# Redesigning a nanobody against 7,8-dihydroneopterin aldolase

The starting design was a nanobody modelled against a largely helical patch of 7,8-dihydroneopterin aldolase from Moraxellaceae. All structures and binding effects here were computed, not measured.

Target sequence: MDKVLIEGLRVNAVIGVFDWERQIEQPILIDIVMLVDTRAAAVSDDLNDAVNYALASEQITELTQSLQPQLLETLADRLAEMLLNNYPTVESVQVRVKKPLAVKSAQAVGIEIIRERHALLARSGK

Starting nanobody: QVQLVESGGGLVQVGGSLRLSCVVSGSVRFINRDGWYRQAPGKRREMVADINYNGRTTYAGSVKGRFTISRDNAKKTSYLQMNNVKPEDTGVYYCRLNYLEIYWGQGTQVTVSS

Modelled complex:
């Protein structure tokens, strides 16, 4: 299945469990892979048949900044749910979120999750 | 804090027309997907019409050709134009917004009378 990509999206936001983390913004690096059939868009050349990755990037940025989560797991899960709800042609989304400044000897630490539409529908009844 | 306020409900005669509005207030920079749902007494809430971030519309079979959903992004407002209404269109109409989360309005009553 084809992939729509958002790579290296940088968002400065509040994240973490410690009191000092709650008082500052940190860079968060976000990578998204959305599994979707792109053939209709390729034929029509019509944005209505495509995933609007520019809009998706703005939504990801806004959610990340407004949520102010303690855990990367929480952020990644909420991002995946939002994307599946907002882009119904997407069957599966992979979300990678990283904190590049959390461990000085590492380039970054983070998590990567996968969420699928059929699992979302079963959980929410949507 | 995001809030949705429906308006335009009321009494309408069979075959008549009614226009519902849903105004989004709060910190919403982009309207992604808007929807109208309805619930008749004793029944489940059902989708009536939907418009996605690109403007593509989808309708329930029971209203196709009679109802039209539209959106004014500048006014943060979604509309449901209901034409040629039937008794089965009676119910509480809710707007739904898929933004960062899913938000619902409180509903507006539509009653179709003969």
């Amino acid at each position: 299945m084809d992939k729509v990509l958002i790579e290296g999206l940088r968002v400065n936001a509040v994240i973490g469990v410690f009191d000092w983390e709650r008082q500052i913004e940190q860079p968060i690096l976000i990578d998204i892979v959305m599994l979707v059939d792109t053939r209709a868009a390729a034929v029509s050349d019509d944005l209505n048949d495509a995933v609007n990755y520019a809009l998706a990037s703005e939504q990801i940025t806004e959610l990340t900044q407004s949520l102010q989560p303690q855990l990367l797991e929480t952020l990644a899960d909420r991002l995946a749910e939002m994307l599946l709800n907002n882009y119904p042609t997407v069957e599966s989304v992979q979300v990678r979120v990283k904190k590049p400044l959390a461990v000085k000897s590492a380039q970054a630490v983070g998590i990567e999750i996968i969420r699928e539409r059929h699992a979302l529908l079963a959980r929410s009844g949507k | 804090q995001v809030q949705l306020v429906e308006s335009g409900g009321g009494l309408v005669q069979v075959g008549g027309s009614l226009r519902l509005s849903c105004v989004v207030s709060g910190s919403v920079r982009f309207i992604n997907r808007d929807g109208w749902y309805r619930q008749a007494p004793g029944k489940r809430r059902e989708m009536v019409a939907d418009i996605n971030y690109n403007g593509r519309t989808t309708y329930a079979g029971s209203v196709k050709g009679r109802f039209t959903i539209s959106r004014d992004n500048a006014k943060k407002t979604s509309y449901l134009q209901m034409n040629n209404v039937k008794p089965e269109d009676t119910g509480v109409y809710y707007c739904r917004l898929n933004y960062l989360e899913i938000y619902w309005g409180q509903g507006t009553q539509v009653t179709v009378s003969s």

Residues are numbered sequentially along each chain, not by an antibody scheme. The nanobody's CDR1 lay against the target's Leu55, Glu58, Glu62, Asn86 and Pro88. CDR2 covered target residues from Leu47 to Leu55, plus Tyr87, while CDR3 met Gln59, Glu62, Leu63, Arg78, Asn85 and Asn86. Each round changed the parent, the best design up to that point.

## Round 1: R56L and N98D

With R56L and N98D, predicted affinity fell, and the parent stayed. The binder's Arg56, in CDR2, had hydrogen-bonded to the backbone of target Asn48 and formed a salt bridge with Asp49. Its Asn98, in CDR3, had bonded to the backbone of target Asn85. The variant could not be placed reliably, and neither change could be blamed alone.

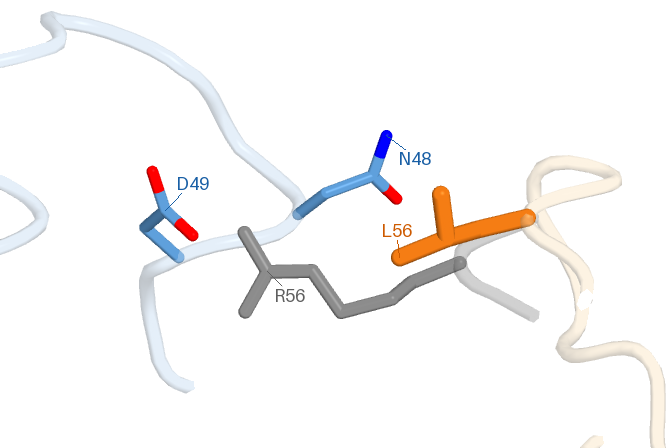
R56L beside target Asn48 and Asp49, with the old side chain gray, the new one orange and target residues blue. Dashes in these pictures mark polar contacts in a single prediction; only those that persist from model to model count as bonds in the text.

## Round 2: S27G, R56M and N98L

Engineered into the parent, S27G, R56M and N98L loosened modelled binding and were dropped. The binder's Ser27, in CDR1, had only grazed target Glu62. No dependable pose emerged, but methionine lacks the charge of Arg56, and leucine lacks the hydrogen-bonding amide of Asn98.

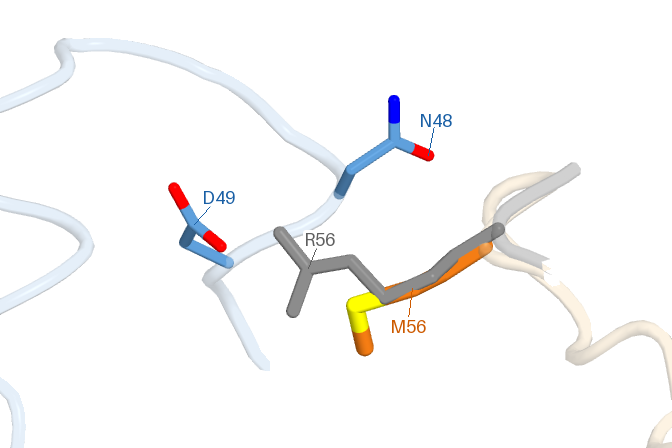
R56M, laid onto the parent's pose, near target Asn48 and Asp49.

## Round 3: Y99L

Y99L appeared detrimental to predicted binding and was discarded. The binder's Tyr99, in CDR3, had rested on target Glu62 and hydrogen-bonded to it, while its backbone bonded to Asn86. The variant's placement was uncertain, though losing the ring and hydroxyl plausibly weakened the hold on Glu62.

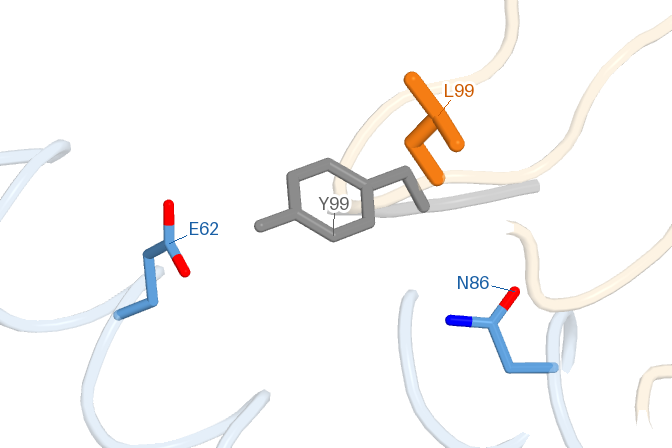
Y99L near target Glu62 and Asn86.

## Round 4: Y99N and I102E

The Y99N, I102E variant looked like a far worse binder in the predictions and was set aside. It shortened the binder's residue facing target Glu62 and put a charge where Ile102, also in CDR3, had leaned on target Asn85. No clear binding mode remained to interpret.

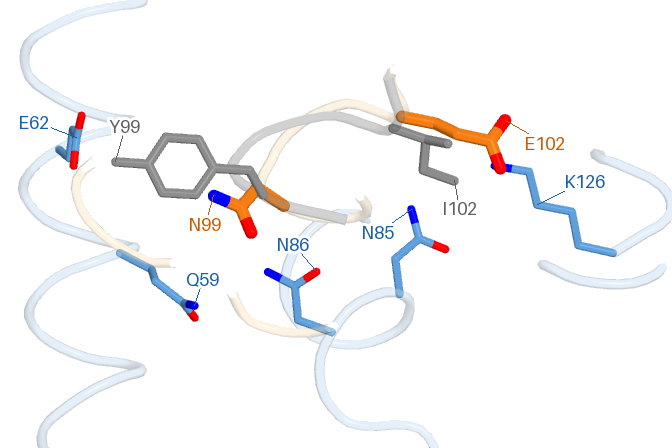
Y99N and I102E, laid onto the parent's pose, with target Gln59, Glu62, Asn85, Asn86 and Lys126.

## Round 5: R29Y

Incorporating R29Y reduced predicted affinity, so the parent stood. The binder's Arg29, in CDR1, had lain against target Glu62. Tyrosine gave no trustworthy pose; perhaps this acidic surface preferred a positive neighbour.

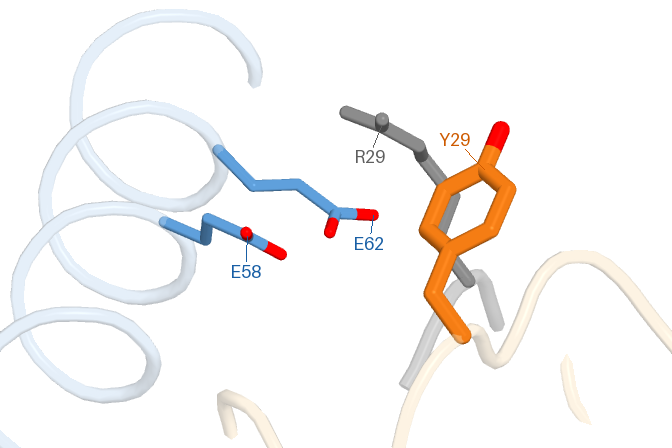
R29Y near target Glu58 and Glu62.

## Round 6: F30L

With F30L, predicted affinity rose, and the variant became the parent. In CDR1, Phe30 had packed against target Leu55 and Glu58, whereas leucine met Glu58 and Gln59. The binder's Tyr53 gained contact with target Asn86 as its Asn32 lost it, and binder Asn54 bonded to target Asn52. The benefit may have come from this wider resettling.

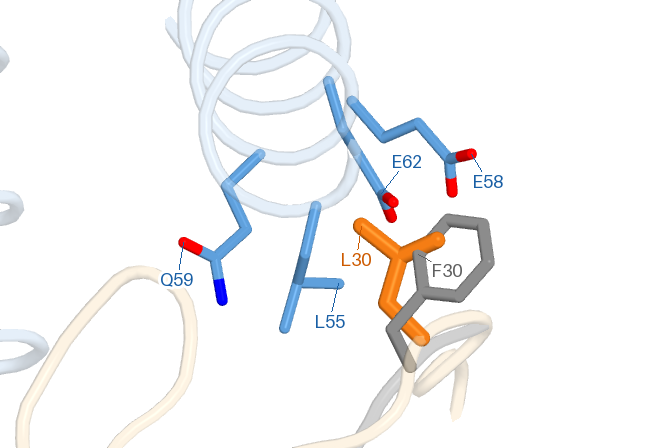
F30L among target Leu55, Glu58, Gln59 and Glu62.

## Round 7: N98R

Introduced into the new parent, N98R loosened modelled binding greatly and was rejected. The variant had no convincing pose. A long, charged arginine probably could not reproduce the short amide's bond to the backbone of target Asn85.

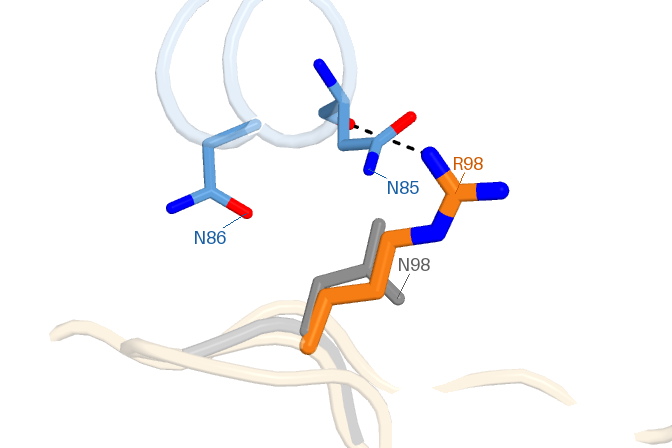
N98R near target Asn85 and Asn86.

## Round 8: L30E

L30E appeared harmful to predicted binding and was not kept. The binder's Leu30 had sat on target Glu58 and Gln59. Glutamate left the pose unresolved, possibly because nearby target Glu58 and Glu62 repelled it.

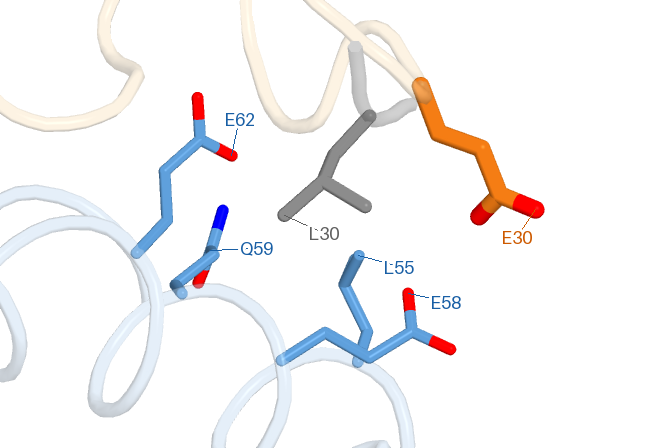
L30E among target Leu55, Glu58, Gln59 and Glu62.

## Round 9: L30R

The L30R variant looked like a weaker binder in the model, so leucine stayed. Arginine touched target Leu55 and formed a salt bridge with Glu58, but gave up Gln59. The bond from binder Asn54 to target Asn52 also disappeared. Complementary charge apparently did not make up for leucine's nonpolar fit.

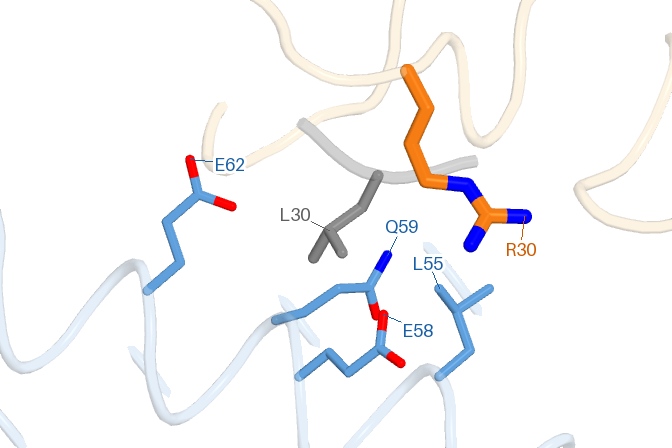
L30R among target Leu55, Glu58, Gln59 and Glu62.

## Round 10: R33S, D34E and N54Q

Incorporating R33S, D34E and N54Q boosted predicted affinity, and all were carried forward. In CDR1, Ser33 gave up arginine's contact with target Pro88, while position 34 made no lasting contact before or after. In CDR2, Gln54 still touched target Leu47 but lacked asparagine's hydrogen bonds.

Elsewhere, binder Asn52 bonded to target Asn48, binder Asn32 returned to target Asn86, and the binder's Leu30 backbone bonded to target Gln59. These gains may have outweighed the losses, but no single change could be credited.

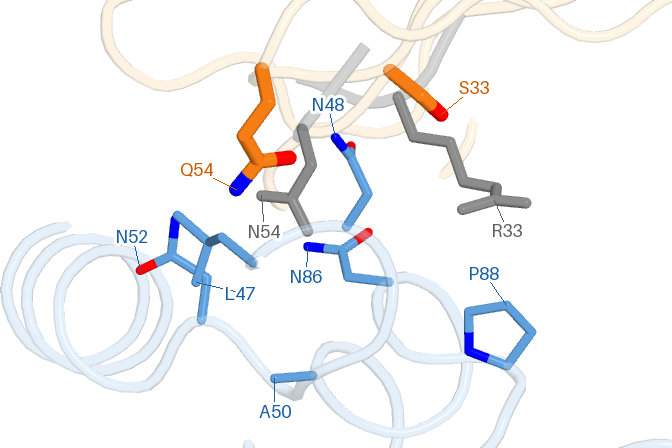
N54Q and R33S with target Leu47, Asn48, Ala50, Asn52, Asn86 and Pro88.

## Round 11: N32S and L100I

With N32S and L100I, predicted affinity dropped sharply, and the parent was retained. Ser32 still touched target Asn86 but lost asparagine's hydrogen bonds to Gln59 and the Asn86 backbone. In CDR3, Ile100 kept leucine's contacts with target Gln59, Glu62 and Leu63 and added Met82. The lost bonds were a plausible cause, though neither change was tested alone.

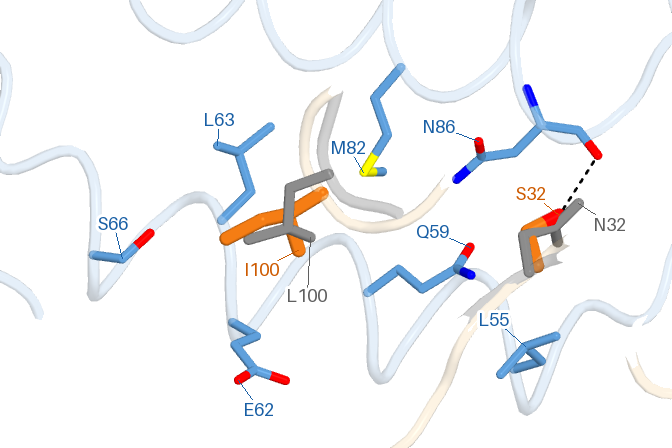
L100I and N32S with target Leu55, Gln59, Glu62, Leu63, Ser66, Met82 and Asn86.

## Round 12: L30N and I102P

Built into the parent, L30N and I102P loosened modelled binding and were dropped. Asn30 added hydrogen bonds to target Glu58 and Glu62, but Pro102 only brushed target Asn85. The binder's Tyr99 and Glu101 also lost packing against target Glu62 and Arg78, respectively. A looser CDR3 may have outweighed the new bonds.

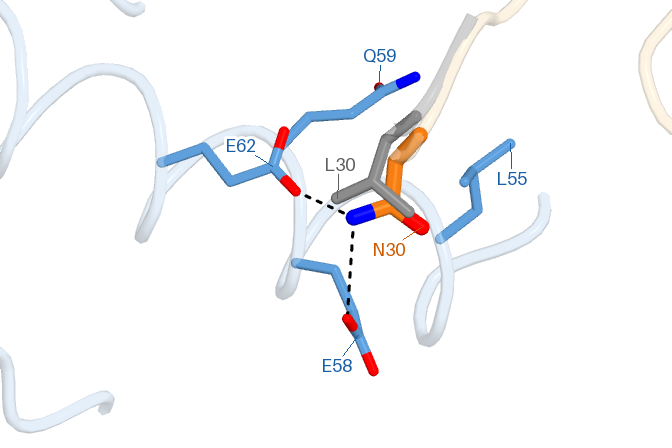
L30N among target Leu55, Glu58, Gln59 and Glu62.

## Round 13: R29K, Y99M and L100N

Together, R29K, Y99M and L100N appeared severely detrimental to predicted binding and were discarded. The binder's Arg29 had by then only skimmed the target, but Tyr99 and Leu100 had both pressed on target Glu62. No reliable pose resulted. Removing the tyrosine while putting a polar group beside target Leu63 may have undermined CDR3.

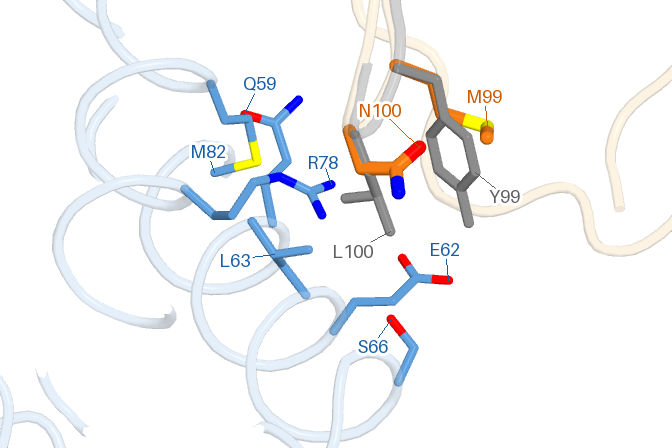
L100N and Y99M, laid onto the parent's pose, with target Gln59, Glu62, Leu63, Ser66, Arg78 and Met82.

## Round 14: Y53S

The Y53S variant looked like a poorer binder in the model and was set aside. The binder's Tyr53, in CDR2, had covered target Leu55, which serine scarcely reached. That exposed hydrophobic side chain probably needed a larger partner.

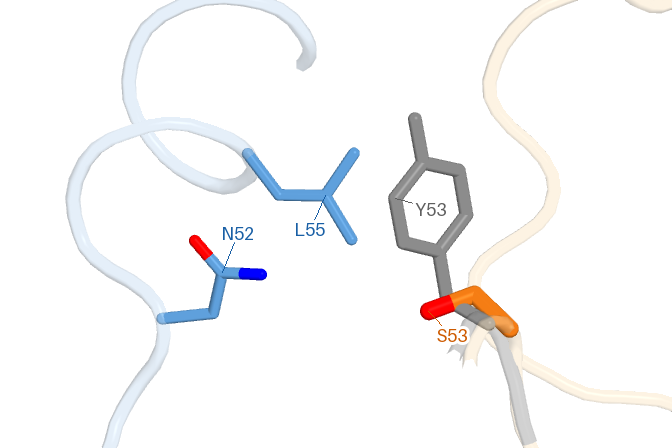
Y53S near target Asn52 and Leu55.

## Round 15: L30F and L100F

Incorporating L30F and L100F raised predicted affinity, making this variant the parent. The restored Phe30 kept contact with target Leu55 and Glu58 and the backbone bond to Gln59. Phe100 held target Glu62 and Leu63, trading Gln59 for Ser66. Its broader ring may have suited that helix face, especially since leucine had earlier won at position 30, but the changes were not separated.

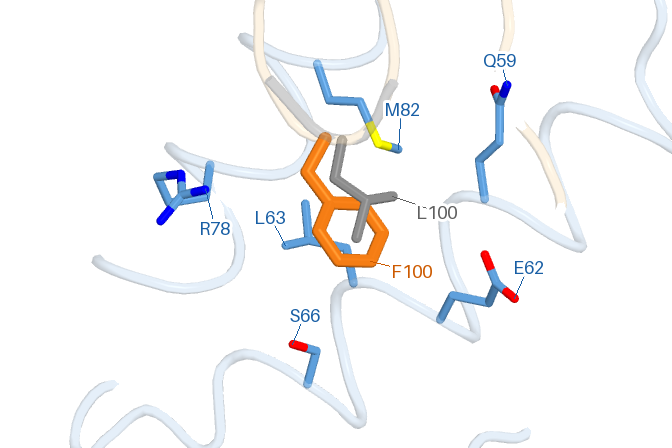
L100F with target Gln59, Glu62, Leu63, Ser66, Arg78 and Met82.

## Round 16: N98Q

With N98Q, predicted affinity decreased, and the parent stayed. Glutamine bonded to target Asn86 instead of the Asn85 backbone. The binder's Phe100 lost target Ser66 and its Ile102 lost target Asn85, suggesting that the extra methylene displaced CDR3.

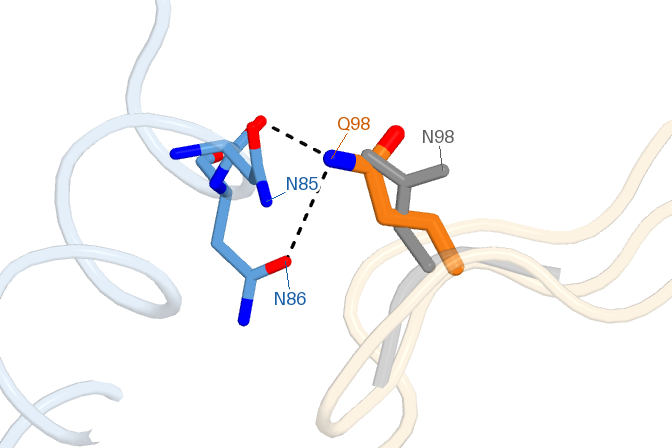
N98Q near target Asn85 and Asn86.

## The final design

The best design came from round 15 and differed from the start by R33S, D34E, N54Q and L100F. It was predicted to bind far better, with moderate confidence in its interface.

Final nanobody: QVQLVESGGGLVQVGGSLRLSCVVSGSVRFINSEGWYRQAPGKRREMVADINYQGRTTYAGSVKGRFTISRDNAKKTSYLQMNNVKPEDTGVYYCRLNYFEIYWGQGTQVTVSS

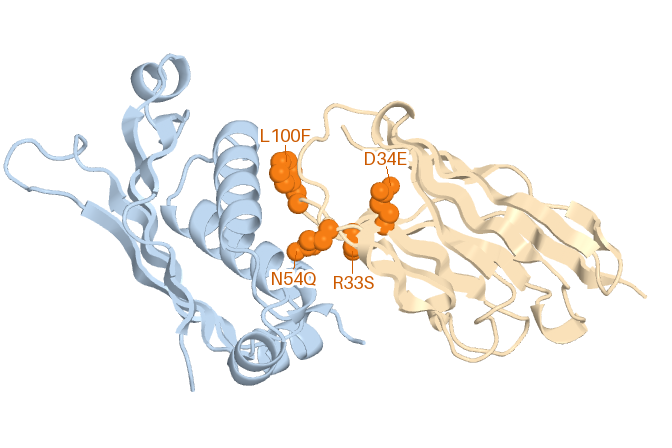
The final complex, with the target pale blue, the binder pale orange and side chains differing from the start as orange spheres.

## What this target wants

The predictions favored precise polar contacts around target Asn85 and Asn86, made by the binder's Asn98 and Asn32, with Ile102 packed alongside. They favored substantial nonpolar or aromatic binder side chains on the helix: phenylalanine or leucine at 30, Tyr53 over target Leu55, Tyr99 bonded to target Glu62, and Phe100 against target Leu63 and Ser66.

The final model also paired binder Arg29, Arg56 and Glu101 with target Glu62, Asp49 and Arg78, respectively, though only Arg29 was changed alone. The predictions disfavored either charge at binder position 30, smaller residues at 53 or 99, and even a modest lengthening at 98.